Researcher: The target is a DUF3088 domain-containing protein from Desulfobacteraceae: MGKYTLFMLNPWKEDDKGPFYCPDCGVVEGFFAYSPQIRQKIEIVLVDYPRPRKLVVESLGAENQGCPVLVLDDAAPGFEGTKKSFSTGKTFIDDARLICDYLGAVFDGVKPHP

The starting minibinder is: MSEEIRRYIEFVRRELEDPDSGGNNREMLEVLLADTRAVYKREKDPEARAELEELMARAIRMLAEQ

Modeller: All structures and binding effects here are computational predictions, not measurements.

Researcher: How does changing the binder with R26P and V39H affect affinity?

Modeller: It's predicted to raise it, making this the parent sequence. On helix 2, H39 keeps valine's packing against the target's F86 and S87 and adds a hydrogen bond to S87, though binder R42 loses its bonds to their backbone. Position 26 has no steady contact either way. Histidine's polar ring may explain the gain, but the changes aren't tested separately.

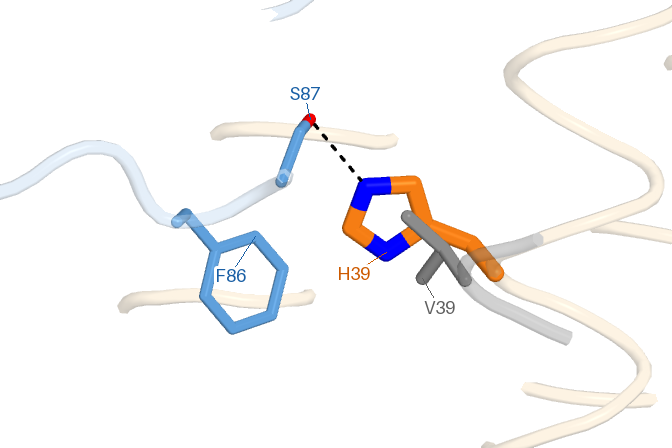
V39H beside target F86 and S87, with the old side chain gray, the new one orange and target residues blue. Throughout, dashed lines are the polar contacts of just the one model drawn; some don't hold up in repeat predictions, and the text doesn't count them.

Researcher: Assess whether E4A with R42L damages binding.

Modeller: It does; predicted binding suffers, so the parent stays. A4, on helix 1, still touches target F86, while L42 loses arginine's faint contact with target S87. Alanine offers less packing surface and leucine's side chain can't hydrogen bond, so either could be responsible.

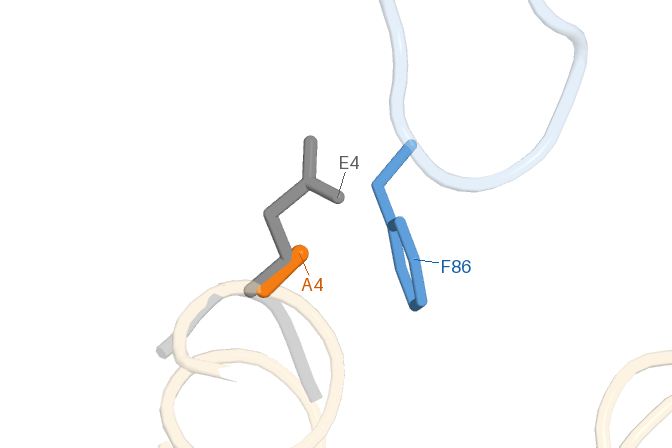
E4A beside target F86.

Researcher: Do Y8H, F11H, M28G and D35F together improve binding, or are they a liability?

Modeller: They're a major predicted liability, with no reliable bound pose. In the parent, Y8 rests against the target's E63 and F86, F11 against A62 and E63, M28 against P52, and D35 against A62. Shrinking the first three plausibly strips away packing, while phenylalanine may crowd position 35.

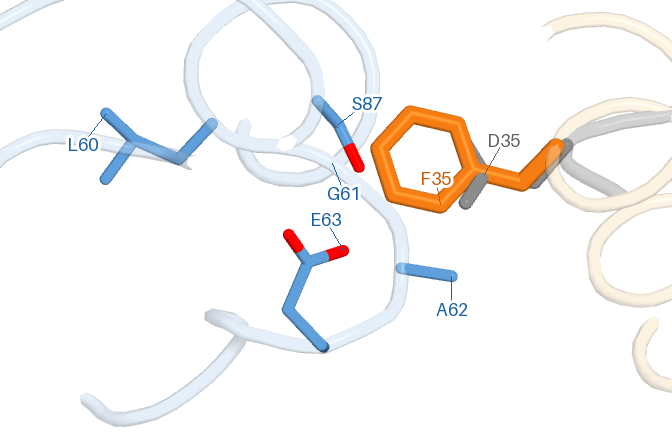
D35F, laid onto the earlier design's pose, with target L60, G61, A62, E63 and S87.

Researcher: Would E4Y with L32A disrupt binding?

Modeller: Yes, severely in the prediction, which can't place the binder confidently. E4 lay against target F86, and L32 only grazed target A62. Tyrosine might fit poorly, or losing leucine might loosen the binder's own helices, but the contacts don't settle it.

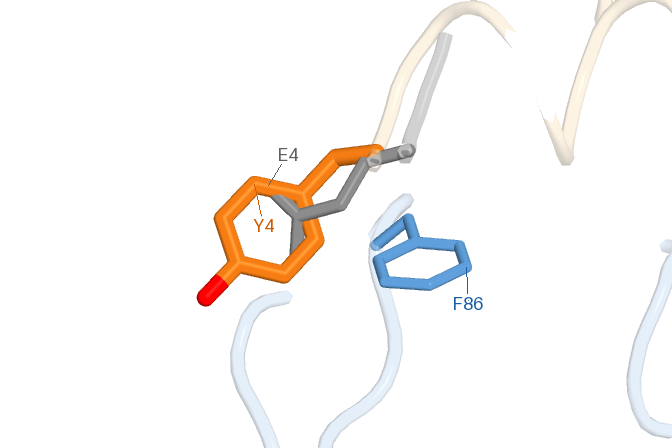
E4Y near target F86.

Researcher: Quick question: do M28N and R42Y make it bind better?

Modeller: No, it's predicted to bind far worse. N28 keeps methionine's contact with target P52 and adds R51, while Y42 no longer reaches target S87. Binder E15 also gains a salt bridge to target R51, and binder E27 packs against target K54. Despite those additions, short, polar asparagine may cover the proline ring less well.

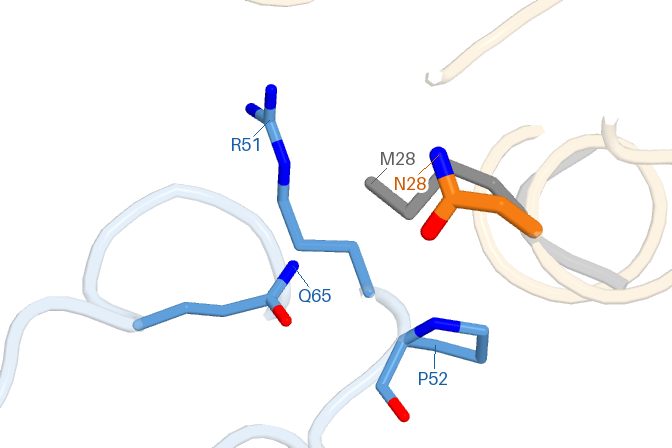
M28N with target R51, P52 and Q65.

Researcher: What do E27D and V31L do to affinity?

Modeller: They probably lower it. Both sit on helix 2. D27 still meets target P52, L31 adds target A62 to valine's P52 and V57 contacts, and binder M28 reaches target R51. These contacts don't explain the decline.

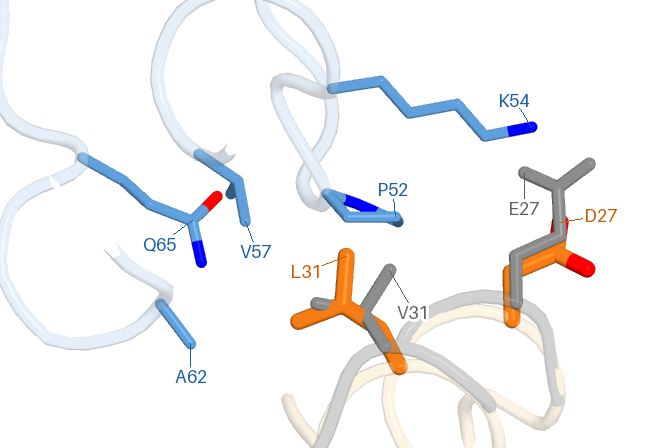
V31L and E27D with target P52, K54, V57, A62 and Q65.

Researcher: Assess whether F11V with E27R harms binding.

Modeller: It does; predicted binding suffers badly, and no dependable pose emerges. Valine probably can't cover the target's A62 and E63 as the phenylalanine ring did. Arginine at 27, where glutamate lay against target P52, could also be repelled by the target's nearby K54.

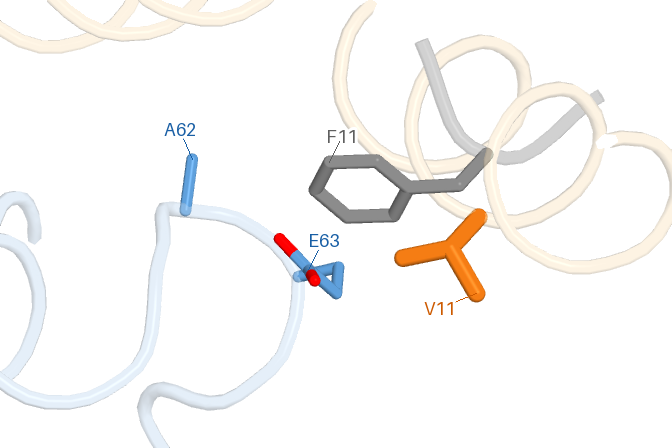
F11V near target A62 and E63.

Researcher: Is E4M with H39Q an improvement or a liability?

Modeller: A liability, by prediction. M4 keeps the contact with target F86. Q39 also touches F86 but loses histidine's packing and hydrogen bond with target S87. Binder D35 now bonds to that serine and binder R42 to its backbone, apparently without making up the loss.

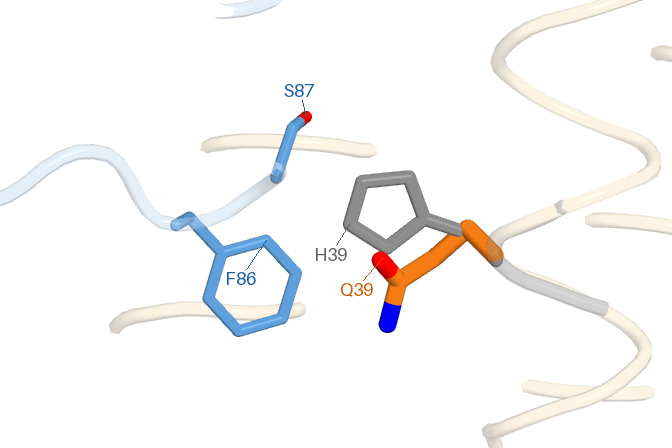
H39Q beside target F86 and S87.

Researcher: Would N25H with H39V disrupt binding?

Modeller: Yes, modelled binding is heavily disrupted. In the binder's loop, N25 hydrogen bonded to the backbone of target R51, whereas H25 makes no lasting contact. V39 still packs against target F86 and S87 but can't bond to the serine. Binder D35 gains bonds to S87 and the target's A62 backbone, and R42 to the S87 backbone. Even so, the original bonds at 25 and 39 seem more useful.

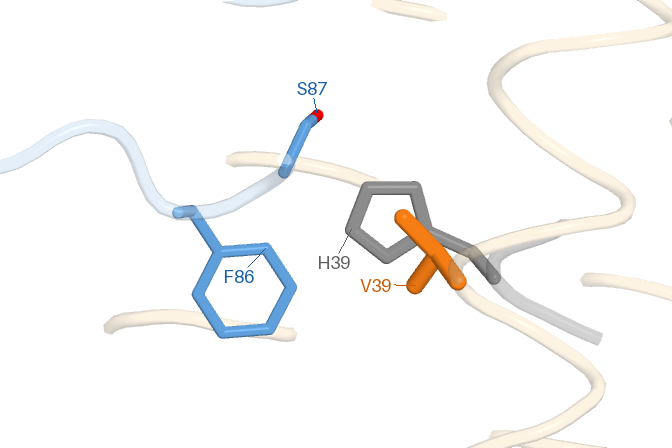
H39V beside target F86 and S87.

Researcher: Do I5M and M28W make it bind better?

Modeller: No, it's expected to bind worse. M5, on helix 1, meets target F86 as isoleucine did. W28 spreads beyond target P52 to R51, A62 and Q65. Binder E15 gains a salt bridge to target R51, and binder E27 packs against target K54. The wider contact doesn't help, perhaps because rigid tryptophan fits less comfortably than flexible methionine.

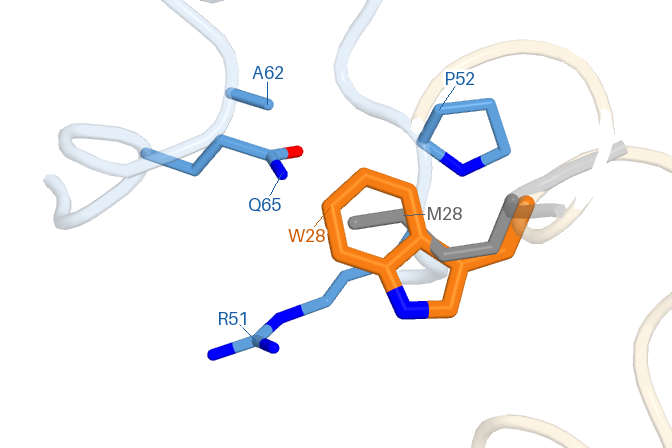
M28W with target R51, P52, A62 and Q65.

Researcher: How do E4V and F11K change affinity?

Modeller: They probably lower it sharply, and the bound pose becomes uncertain. Lysine might look suited to the target's acidic E63, but it removes the ring that covered A62 and E63. Valine also replaces the glutamate against target F86, so the cause may be shared.

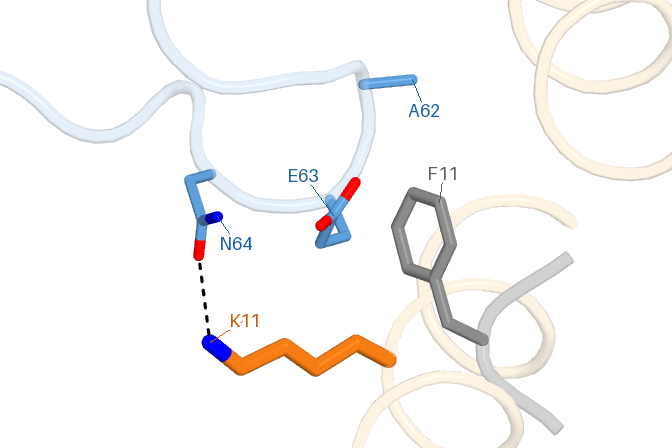
F11K near target A62, E63 and N64.

Researcher: Assess whether E27F with V31E damages binding.

Modeller: It does; predicted binding falls steeply, with no convincing placement. V31 sat against the target's nonpolar P52 and V57, where burying a charge is likely costly. Phenylalanine at 27 might still pack against P52, but it can't complement the charge of target K54.

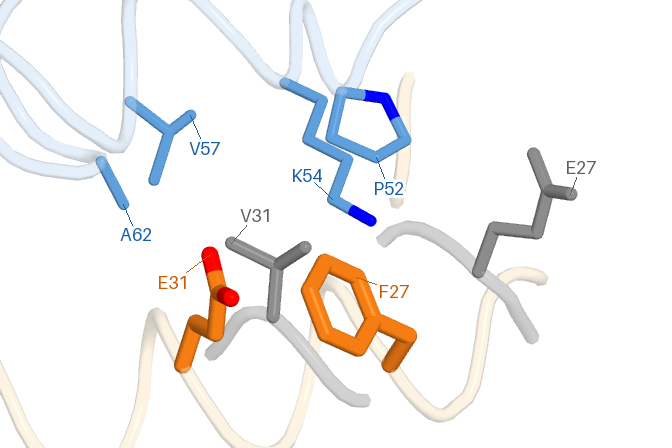
V31E and E27F with target P52, K54, V57 and A62.

Researcher: Does I5M with I60R improve binding, or is it a liability?

Modeller: It improves predicted binding, and both changes enter the parent sequence. Position 5 packs against target F86 before and after, while position 60, on helix 3, has no steady target contact with either residue. The contacts don't explain the gain, and I5M also appeared in a losing pair, so neither change earns sole credit.

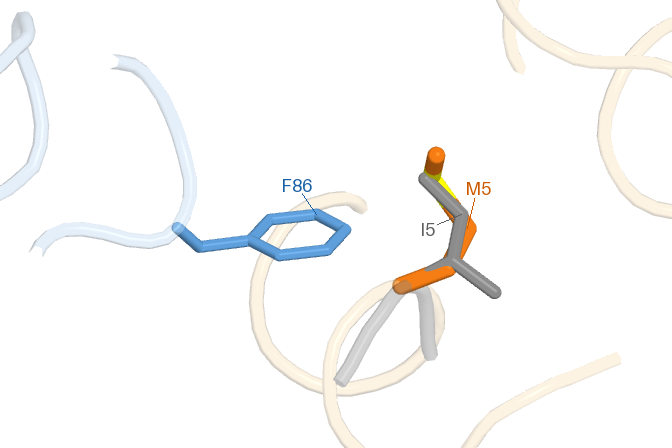
I5M beside target F86.

Researcher: Would M28S with H39L disrupt binding?

Modeller: Yes, the predicted disruption is large. Serine only brushes the target's R51 and P52, which methionine packs against in this parent. L39 keeps target F86 but loses both packing and bonding with S87, and binder D35 loses contact with target A62. Weakening both sites together probably accounts for the drop.

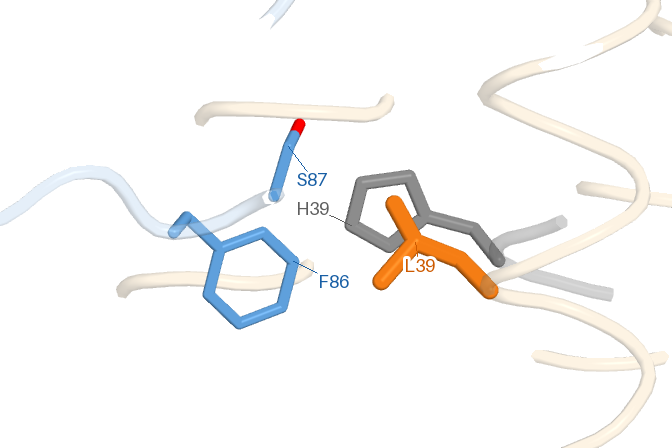
H39L beside target F86 and S87.

Researcher: Do E17S, D35G, R58Q and M62F make it bind better?

Modeller: Yes, predicted binding goes up, and all four join the parent sequence. D35 touched target A62 but put a negative charge near target E63. Glycine gives up that contact and may relieve the repulsion without adding bulk. Binder positions 17, on helix 1, and 58 and 62, on helix 3, have no steady target contact before or after, though they could contribute indirectly.

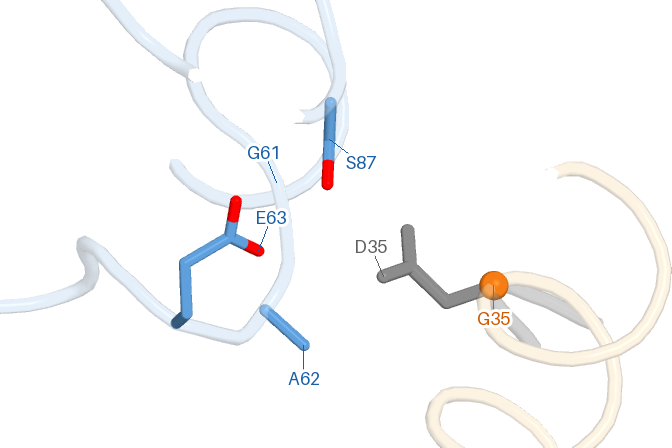
D35G with target G61, A62, E63 and S87.

Researcher: How do M28Q, L32Y, H39F and R42K change affinity?

Modeller: They probably lower it greatly, so the parent stays. Q28 keeps target P52, adds R51 and hydrogen bonds to Q65. Y32 packs against target A62, which leucine only grazed; binder V31 gains that contact too, while F11 loses it. F39 covers target F86 and S87 without histidine's hydrogen bond, and K42 loses arginine's light touch on S87. The new contacts apparently don't repay those losses.

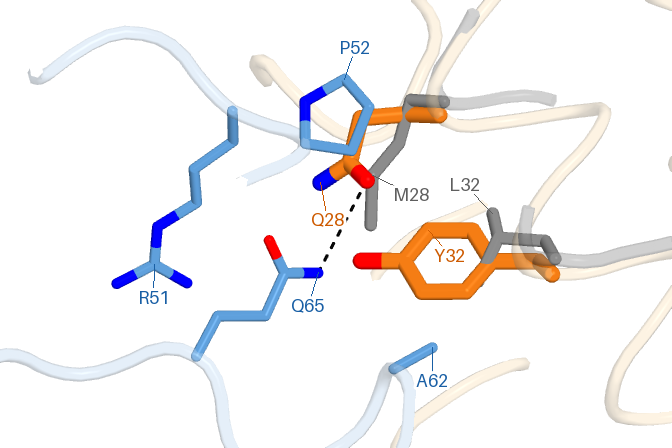
M28Q and L32Y with target R51, P52, A62 and Q65.

Researcher: Which design is best overall, and what does this target want?

Modeller: The best carries I5M, E17S, R26P, D35G, V39H, R58Q, I60R and M62F. It has a confidently modelled interface and is predicted to bind far better than the start: MSEEMRRYIEFVRRELSDPDSGGNNPEMLEVLLAGTRAHYKREKDPEARAELEELMAQARRFLAEQ

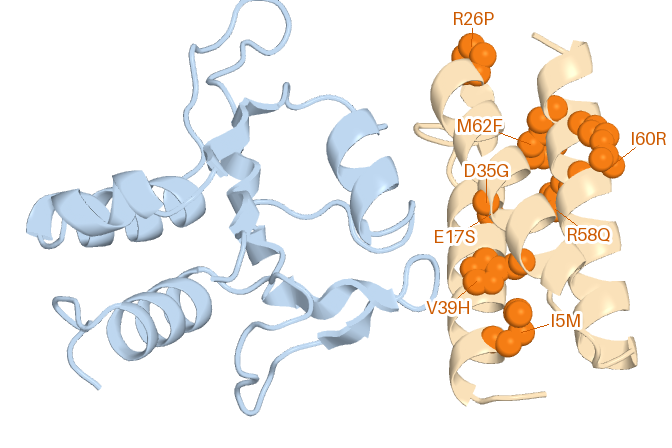
The final complex, with the target pale blue, the binder pale orange and side chains that differ from the start as orange spheres.

Modeller: The predictions favor packing around the target's F86 from binder E4, M5, Y8 and H39, with histidine also hydrogen bonding to target S87. They favor aromatic rings at binder positions 8 and 11, with Y8 against target E63 and F11 across A62 and E63.

Around target P52, they favor flexible, nonpolar methionine at 28, compact valine at 31 that also meets target V57, and glutamate at 27, which forms a salt bridge with target K54 in the final model. Binder N25 supplies a hydrogen bond to the target's R51 backbone, and position 35 seems best small and uncharged.

They disfavor losing the ring at 11, placing charge at 31, using small, polar or very bulky residues at 28, and giving up the hydrogen bonds at 25 and 39. Extra contacts alone don't ensure better predicted binding. Because every round combines changes, each preference for a single position remains an inference.